The binder covers a patch of β-sheet, bordered by helices and loops, on a DUF4258 domain-containing protein from Cystobacterineae. The strands offer valines, threonines and a tryptophan to pack against, along with arginines that can pair with acidic side chains. The binder is a 67-residue miniprotein that meets this surface with two helices, chiefly the second. All structures and effects described here are computed predictions, untested by experiment.

Target: MRSAIELRQTGGTQPTTSTIDENITQHVLQESTPRATVDMKSTADASKPLPQNVARKLISTILTNGRVGYSRHAREEMEKDDLTEVDVTNVLRGGRIFEPAEMGQASWTYRVHTPRQCVVVTFRNDTELVVVTAWRK

Starting binder: NSFETEEQRRLRALYREWARRAFERYRRLRALRAAGGSVSPEEVRRAEEDYYDALYELAKIRRALEQ

A model of the two together, with the target as the first chain:
Amino acid sequence: MRSAIELRQTGGTQPTTSTIDENITQHVLQESTPRATVDMKSTADASKPLPQNVARKLISTILTNGRVGYSRHAREEMEKDDLTEVDVTNVLRGGRIFEPAEMGQASWTYRVHTPRQCVVVTFRNDTELVVVTAWRK
Amino acid sequence: NSFETEEQRRLRALYREWARRAFERYRRLRALRAAGGSVSPEEVRRAEEDYYDALYELAKIRRALEQ
Repeated sequence: MRSAIELRQTGGTQPTTSTIDENITQHVLQESTPRATVDMKSTADASKPLPQNVARKLISTILTNGRVGYSRHAREEMEKDDLTEVDVTNVLRGGRIFEPAEMGQASWTYRVHTPRQCVVVTFRNDTELVVVTAWRK
Repeated sequence: NSFETEEQRRLRALYREWARRAFERYRRLRALRAAGGSVSPEEVRRAEEDYYDALYELAKIRRALEQ
């Protein structure tokens, strides 16, 4: 008779243990709430989209304690539309984010709106953001 | 939209292509940043601009789809 003794203790897990089930993808897709508490340690990580209210707060924090960068295209578009850095900063300070971050891979941008202007940003990290483009409506 | 126009279909295809490029450029940028001091600041800066260029193209295509 084979030794059945070990089977009593640990027969369990090894589906053998479909490592696929250990894939937390399904768990994450369950969307069970914890998503509302974005991990602040990686808040600016572009691999995770931020809820609009979190992105709004992060922009304000960066305006106070961080740095605002401008991409090459942002400066070109600002010149075309006669938008200064002060104009853009005012939109970032007082504007609202209505749309969710662009879903998918690592291309998370946020549109900040006032009635007359829109500024698109991405976060470099939790202390820096980059203006990707801006325009008058 | 069940009945998208030919132009909308073209713009969505272009959007998907640029999203793929943005992801590839983001991954390269992260790799260069993780390499630390073994990569020149200029190479990192160039990779950043490449990534921001793709983000700009995505924003532009989205504006066109909203017309």

Each mutant is made from, and compared with, the best design so far, called the incumbent. Changes always refer to binder residues.

## Mutant 1: L58Y+R63M

L58Y+R63M appears strongly detrimental to predicted binding. On helix 2, L58 only grazes target S107, whereas the larger tyrosine reaches target E102 and hydrogen-bonds to it. Methionine lies against target W135, as the arginine does. The binder shifts, and the local contacts alone do not explain the loss.

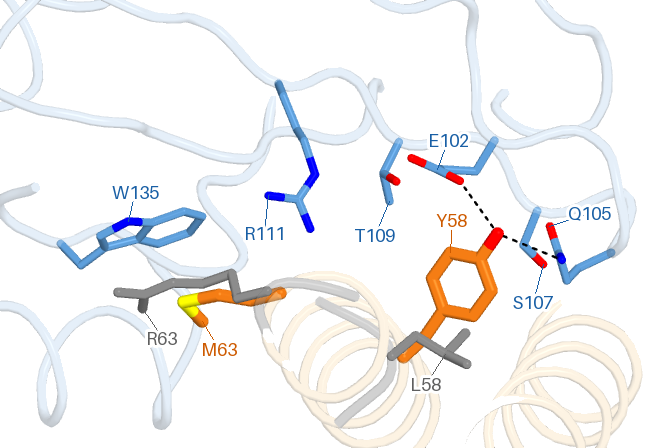
L58Y+R63M near target E102, R111 and W135, with old side chains gray, new ones orange and target residues blue. Dashes in these pictures mark polar contacts in a single prediction; only those that persist from model to model count as bonds in the text.

## Mutant 2: Y15F+E66F

Y15F+E66F probably impairs binding, as modelled. On helix 1, Y15 loses the hydroxyl that bonds to target E102. At the end of helix 2, phenylalanine offers no lasting contact in place of the salt bridge from E66 to target R111. The binder shifts, and either loss could contribute.

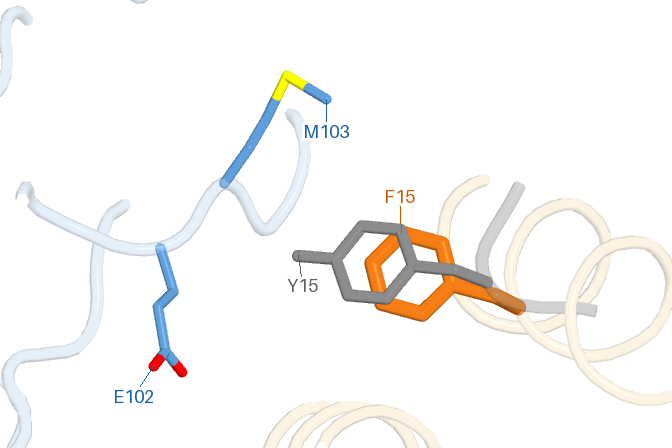
Y15F beside target E102 and M103.

## Mutant 3: F23G+R30Q

In the predictions, F23G+R30Q appears to boost binding. Both changes remove helix 1 contacts: glycine gives up the ring's packing against target Q105 and A106, and glutamine loses the salt bridge to target D45. This does not explain the gain, but it suggests that those contacts are dispensable. The mutant becomes the incumbent, and both changes carry forward.

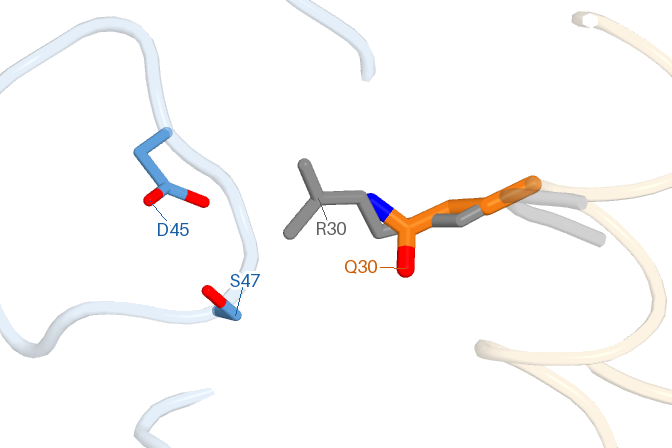
R30Q near target D45 and S47.

## Mutant 4: R33K+E66L

The prediction for R33K+E66L is a probable impairment. R33, on helix 1, sits close to the like charge of target R124, while lysine makes no sustained contact. Leucine loses the salt bridge to target R111, although the binder's A59 backbone gains a hydrogen bond to that arginine. The lost charge pair may outweigh any relief from repulsion.

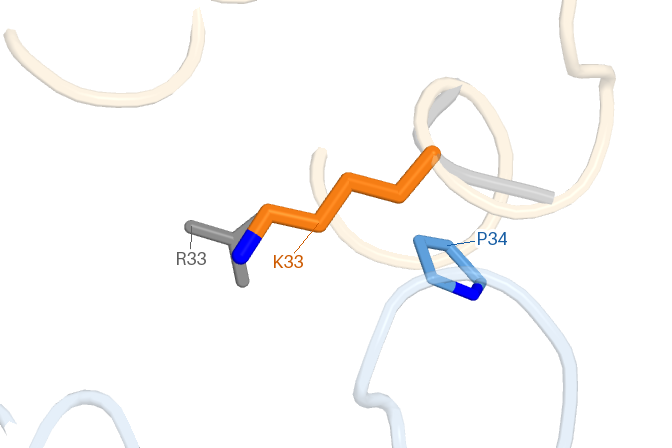
R33K near target P34, with the old binder overlaid on the new pose.

## Mutant 5: Y56F+L58F

Y56F+L58F appears inconsequential for predicted binding. On helix 2, F56 keeps the packing against target H73, E77 and T133 without the hydrogen bond to E77, suggesting that the ring matters more than its hydroxyl. F58 meets target E102 and M103, while binder Y15 lets go of E102, so gains and losses may also cancel. Neither change is kept.

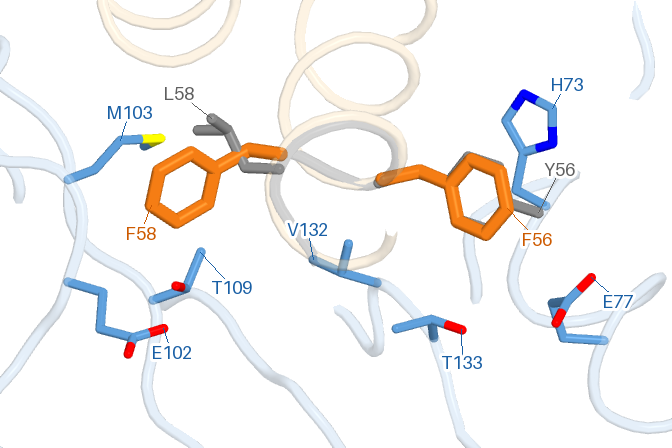
Y56F+L58F among target H73, E77, E102 and M103, with the old binder overlaid on the new pose.

## Mutant 6: E48F+A59D

E48F+A59D is predicted to impair binding severely. The mutant cannot be placed reliably, so any explanation rests on the incumbent. Phenylalanine cannot maintain the salt bridge from E48, on helix 2, to target R124. Aspartate adds charge and bulk where a small alanine skims target R111 and T133.

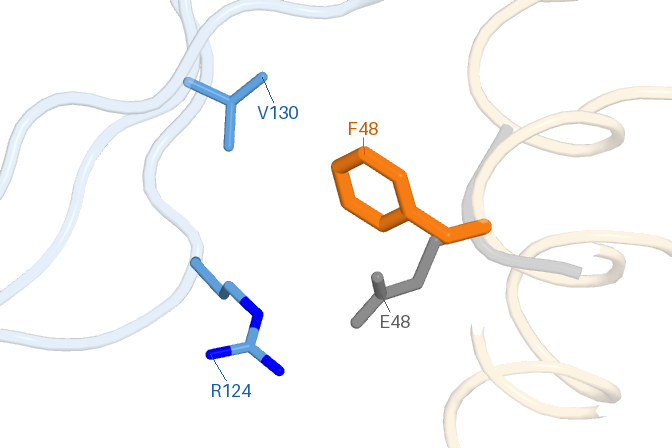
E48F overlaid on the incumbent's pose, near target R124 and V130.

## Mutant 7: E48Q+R63H

As computed, E48Q+R63H appears to compromise binding badly. Glutamine keeps the shape of glutamate but lacks its charge, and the salt bridge to target R124 disappears. Histidine still rests against target W135. The binder shifts, gaining packing at target S107 and V120 while its Y15 leaves target E102. The missing charge at 48 is a plausible cause, though not an isolated one.

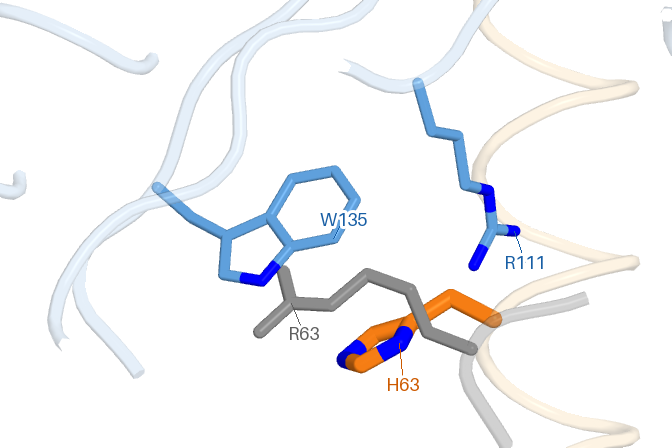
R63H beside target R111 and W135.

## Mutant 8: R63V+E66R

For R63V+E66R, the forecast is a large impairment. No dependable pose emerges. Valine may be too short to reach target W135 and is poorly suited to a helix, while R66 would face target R111 with a like charge.

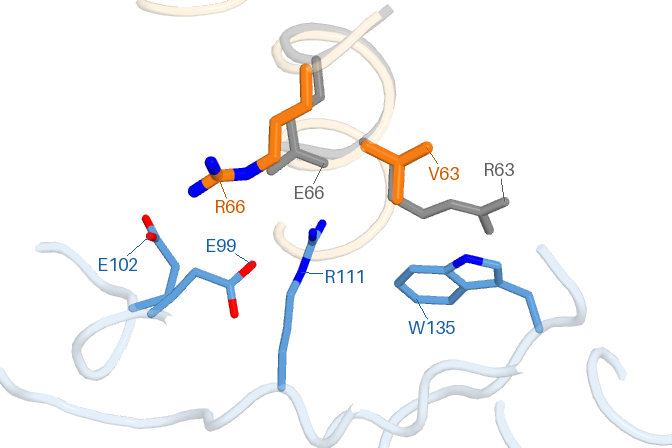
R63V+E66R overlaid on the incumbent's pose, near target R111 and W135.

## Mutant 9: E48W+D53T

E48W+D53T appears highly detrimental to modelled binding, and the binder's position becomes uncertain. In the incumbent, E48 pairs with target R124, while D53, further along helix 2, pairs with target R72 and hydrogen-bonds to target H73. Neither replacement is charged, so two anchors are presumably lost together.

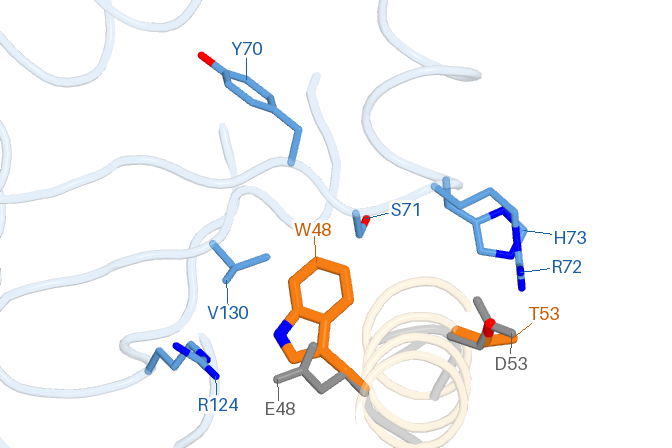
E48W+D53T overlaid on the incumbent's pose, near target R72, H73 and R124.

## Mutant 10: Y15F+Y52A

Y15F+Y52A probably weakens binding, according to the predictions. F15 again cannot hydrogen-bond to target E102. On helix 2, Y52 covers target S71 and V130, but alanine hardly reaches the surface, and the binder shifts. A methyl group may be too small to fill this site.

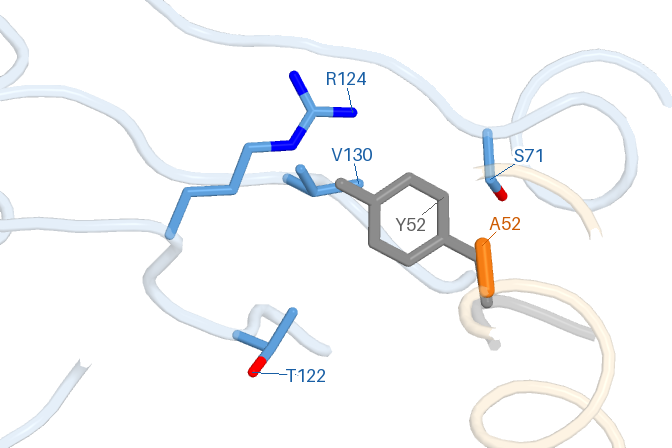
Y52A beside target S71 and V130.

## Mutant 11: A19V+A22Q

In the calculations, A19V+A22Q appears to be neutral. The two helix 1 alanines make little or no contact. As the binder shifts, valine packs against target Q105, and glutamine hydrogen-bonds to that residue's backbone and to target S107. Such bonds can be worth little when they merely replace bonds to water, which may apply here. The incumbent stays.

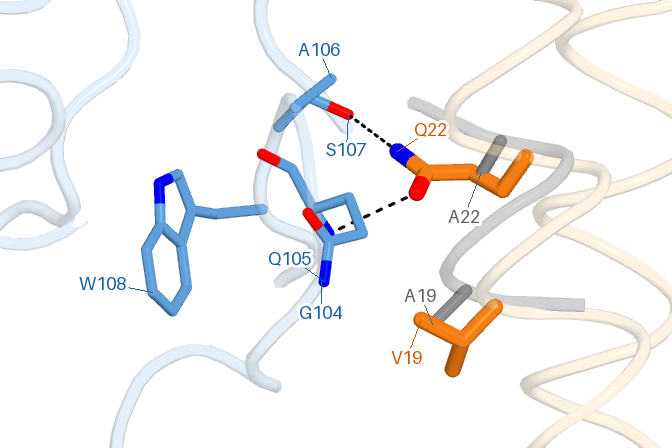
A19V+A22Q beside target G104, Q105 and S107.

## Mutant 12: D53E+E66Y

D53E+E66Y registers as a probable impairment in the predictions. E53 keeps the charge and still touches target H73, yet loses both the hydrogen bond to it and the salt bridge to target R72, suggesting that length matters here. Tyrosine forfeits the salt bridge to target R111. The binder also shifts, its Y15 trading target E102 for the backbone of M103.

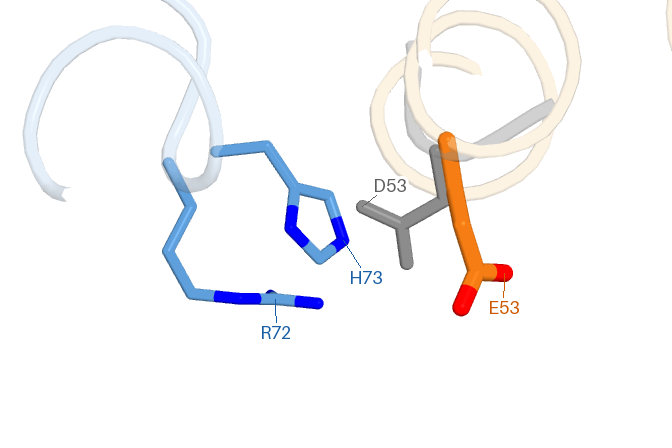
D53E beside target R72 and H73.

## Mutant 13: E48A+D53N

E48A+D53N appears very damaging to predicted binding and yields no trustworthy pose. The acids facing target R124 and R72 are again removed, this time without added bulk. That points to lost charge pairing more than to crowding.

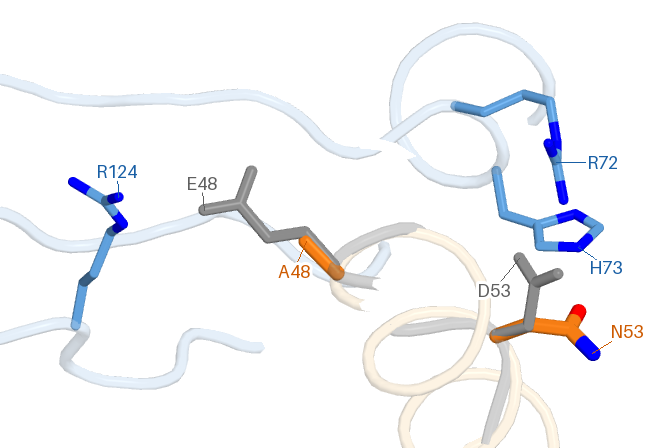
E48A+D53N overlaid on the incumbent's pose, near target R72, H73 and R124.

## Mutant 14: L58H+R63Q

L58H+R63Q probably makes no difference to computed binding. Histidine reaches target M103 where leucine has no steady partner, while binder Y15 loses its packing against target E102. Glutamine preserves the contact with target W135, so position 63 does not seem to require a positive charge. Neither change carries forward.

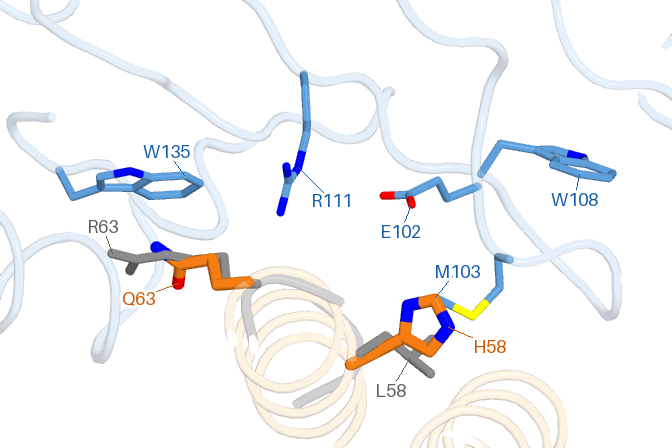
L58H+R63Q near target M103 and W135.

## Mutant 15: Y52L+R62E

As modelled, Y52L+R62E appears to boost binding. Leucine retains the packing against target S71 and V130 that alanine loses. On helix 2, R62 pairs with target E99 and E102 but lies against the like charge of target R111; glutamate instead forms a salt bridge with R111. The binder shifts, its Y15 moving from target E102 to M103 and its D53 no longer packing against target H73.

Turning repulsion into attraction is a plausible source of the gain, although the two changes are not tested separately. Both carry forward in the new incumbent.

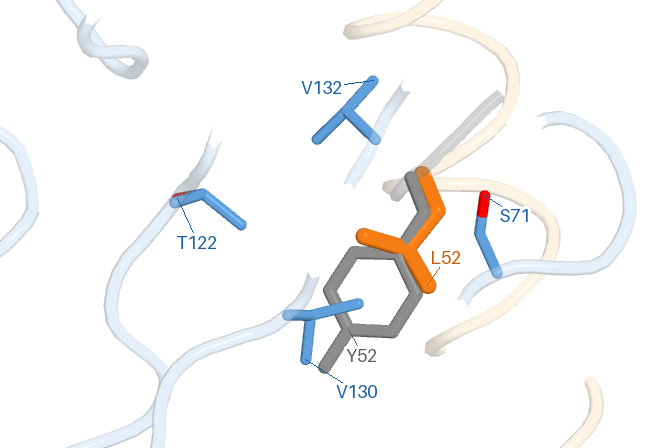
Y52L beside target S71 and V130, with the old binder overlaid on the new pose.

## Mutant 16: R16F+A35Q

R16F+A35Q is predicted to be a wash. Neither helix 1 position holds a steady contact with the target, before or after. A shift brings binder A22, Y51 and L58 against target W108 without evident benefit, and the incumbent stays.

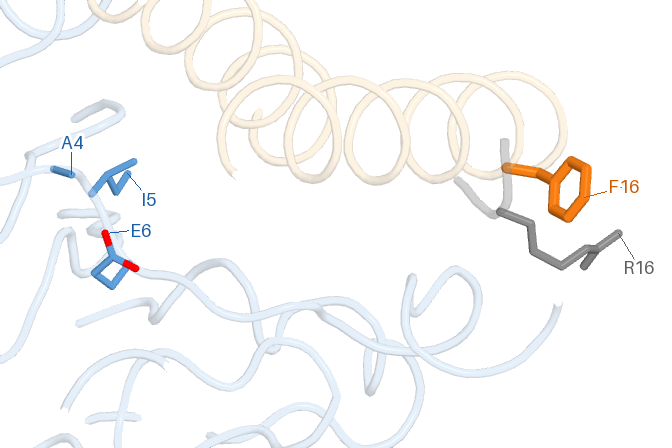
R16F with target A4, I5 and E6.

## Mutant 17: L65I+E66L

L65I+E66L appears inconsequential for modelled binding. The binder adopts a different pose, in which isoleucine still meets target M103 and L66 packs against target P100 instead of pairing with R111. Earlier mutants lacking E66 all fare worse than their incumbents. E62 may now make a second acid near R111 less necessary, or the new packing may compensate. The changes are not kept.

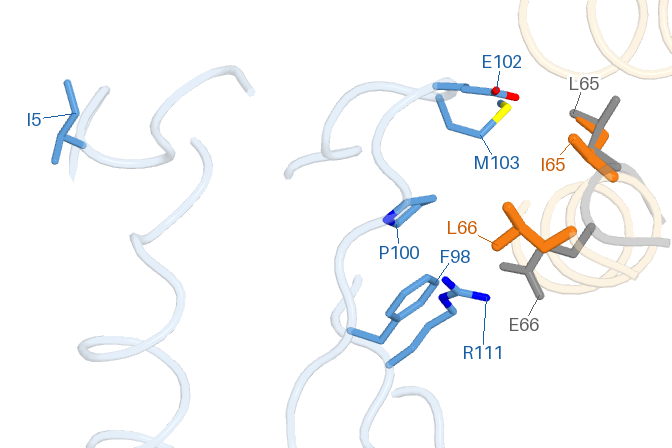
L65I+E66L near target P100, M103 and R111.

## Mutant 18: R33Y+E49Q

R33Y+E49Q is expected to impair binding greatly, and no reliable pose is found. Tyrosine removes a like charge near target R124 but introduces a bulky ring. Glutamine neutralizes a helix 2 acid that only brushes target R72. Crowding or weaker long-range attraction is possible, but the incumbent's contacts do not account for so large a loss.

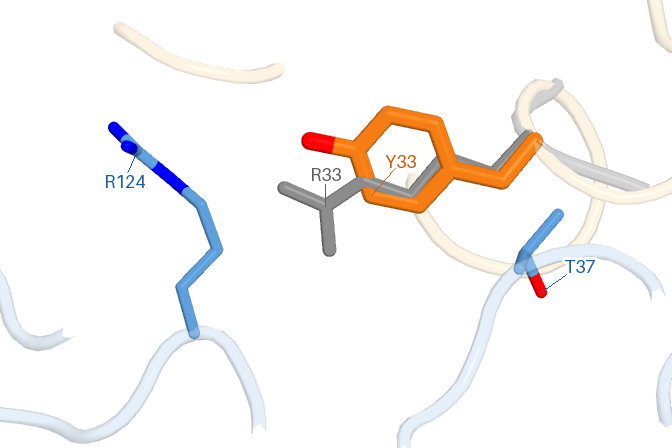
R33Y overlaid on the incumbent's pose, near target T37 and R124.

## Mutant 19: Q8L+R63Y

In the predictions, Q8L+R63Y appears to compromise binding severely, leaving the binder's placement unresolved. Q8, on helix 1, has no regular target partner, whereas R63 lies against target W135. A rigid ring may fit there less well than flexible, polar arginine or glutamine, although an effect of Q8L cannot be excluded.

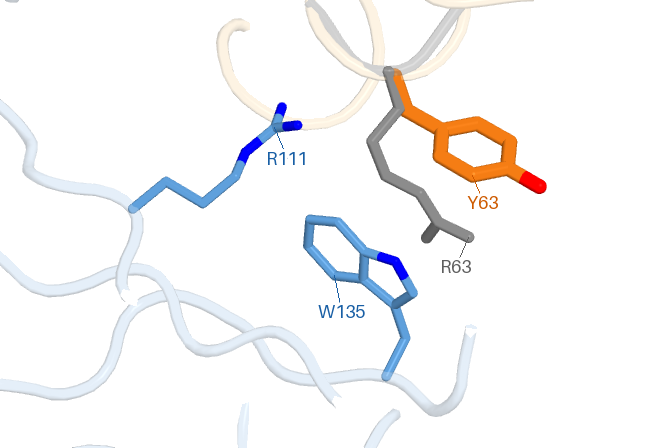
R63Y overlaid on the incumbent's pose, near target R111 and W135.

## What the target favors

The best design is mutant 15, which carries F23G+R30Q+Y52L+R62E. It is predicted to bind far better than the starting design, with a confidently modelled interface.

Final binder: NSFETEEQRRLRALYREWARRAGERYRRLQALRAAGGSVSPEEVRRAEEDYLDALYELAKIERALEQ

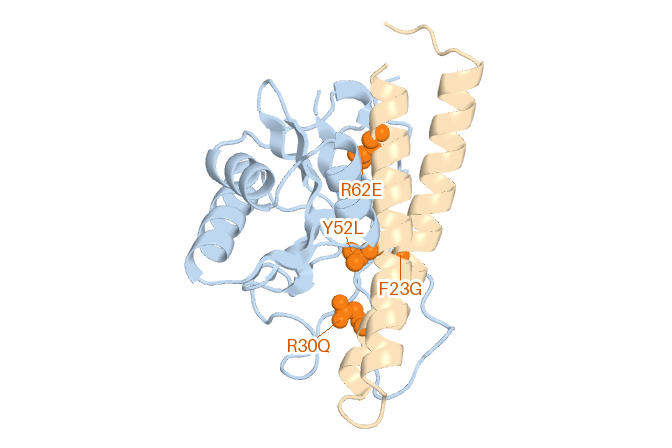
The final complex, with the target pale blue, the binder pale orange and side chains that differ from the start as orange spheres.

The predictions favor a helix 2 that presents acids to the target's arginines: E48 to R124, D53 to R72 and its neighbor H73, and E62 and E66 to R111. Among these acids, they favor nonpolar packing. Binder L52 covers target S71 and V130, L55 covers T109, T122 and V132, and the small A59 fits against V120. An aromatic ring at 56 lies along target H73, E77 and T133, and a flexible polar side chain at 63, arginine or glutamine, suits target W135. Binder Y15 and L65 meet target M103, and binder R12 pairs with target E102, but the extra helix 1 contacts tried at 19 and 22 bring no predicted gain.

Because the changes come in pairs, advice on single positions remains an inference. The predictions argue against neutralizing E48 or D53, lengthening D53, shrinking position 52 to alanine, putting an acid at 59, or placing hydrophobic or ring-shaped side chains at 63. Opposite target R111, they favor keeping at least one acid and avoiding positive charge.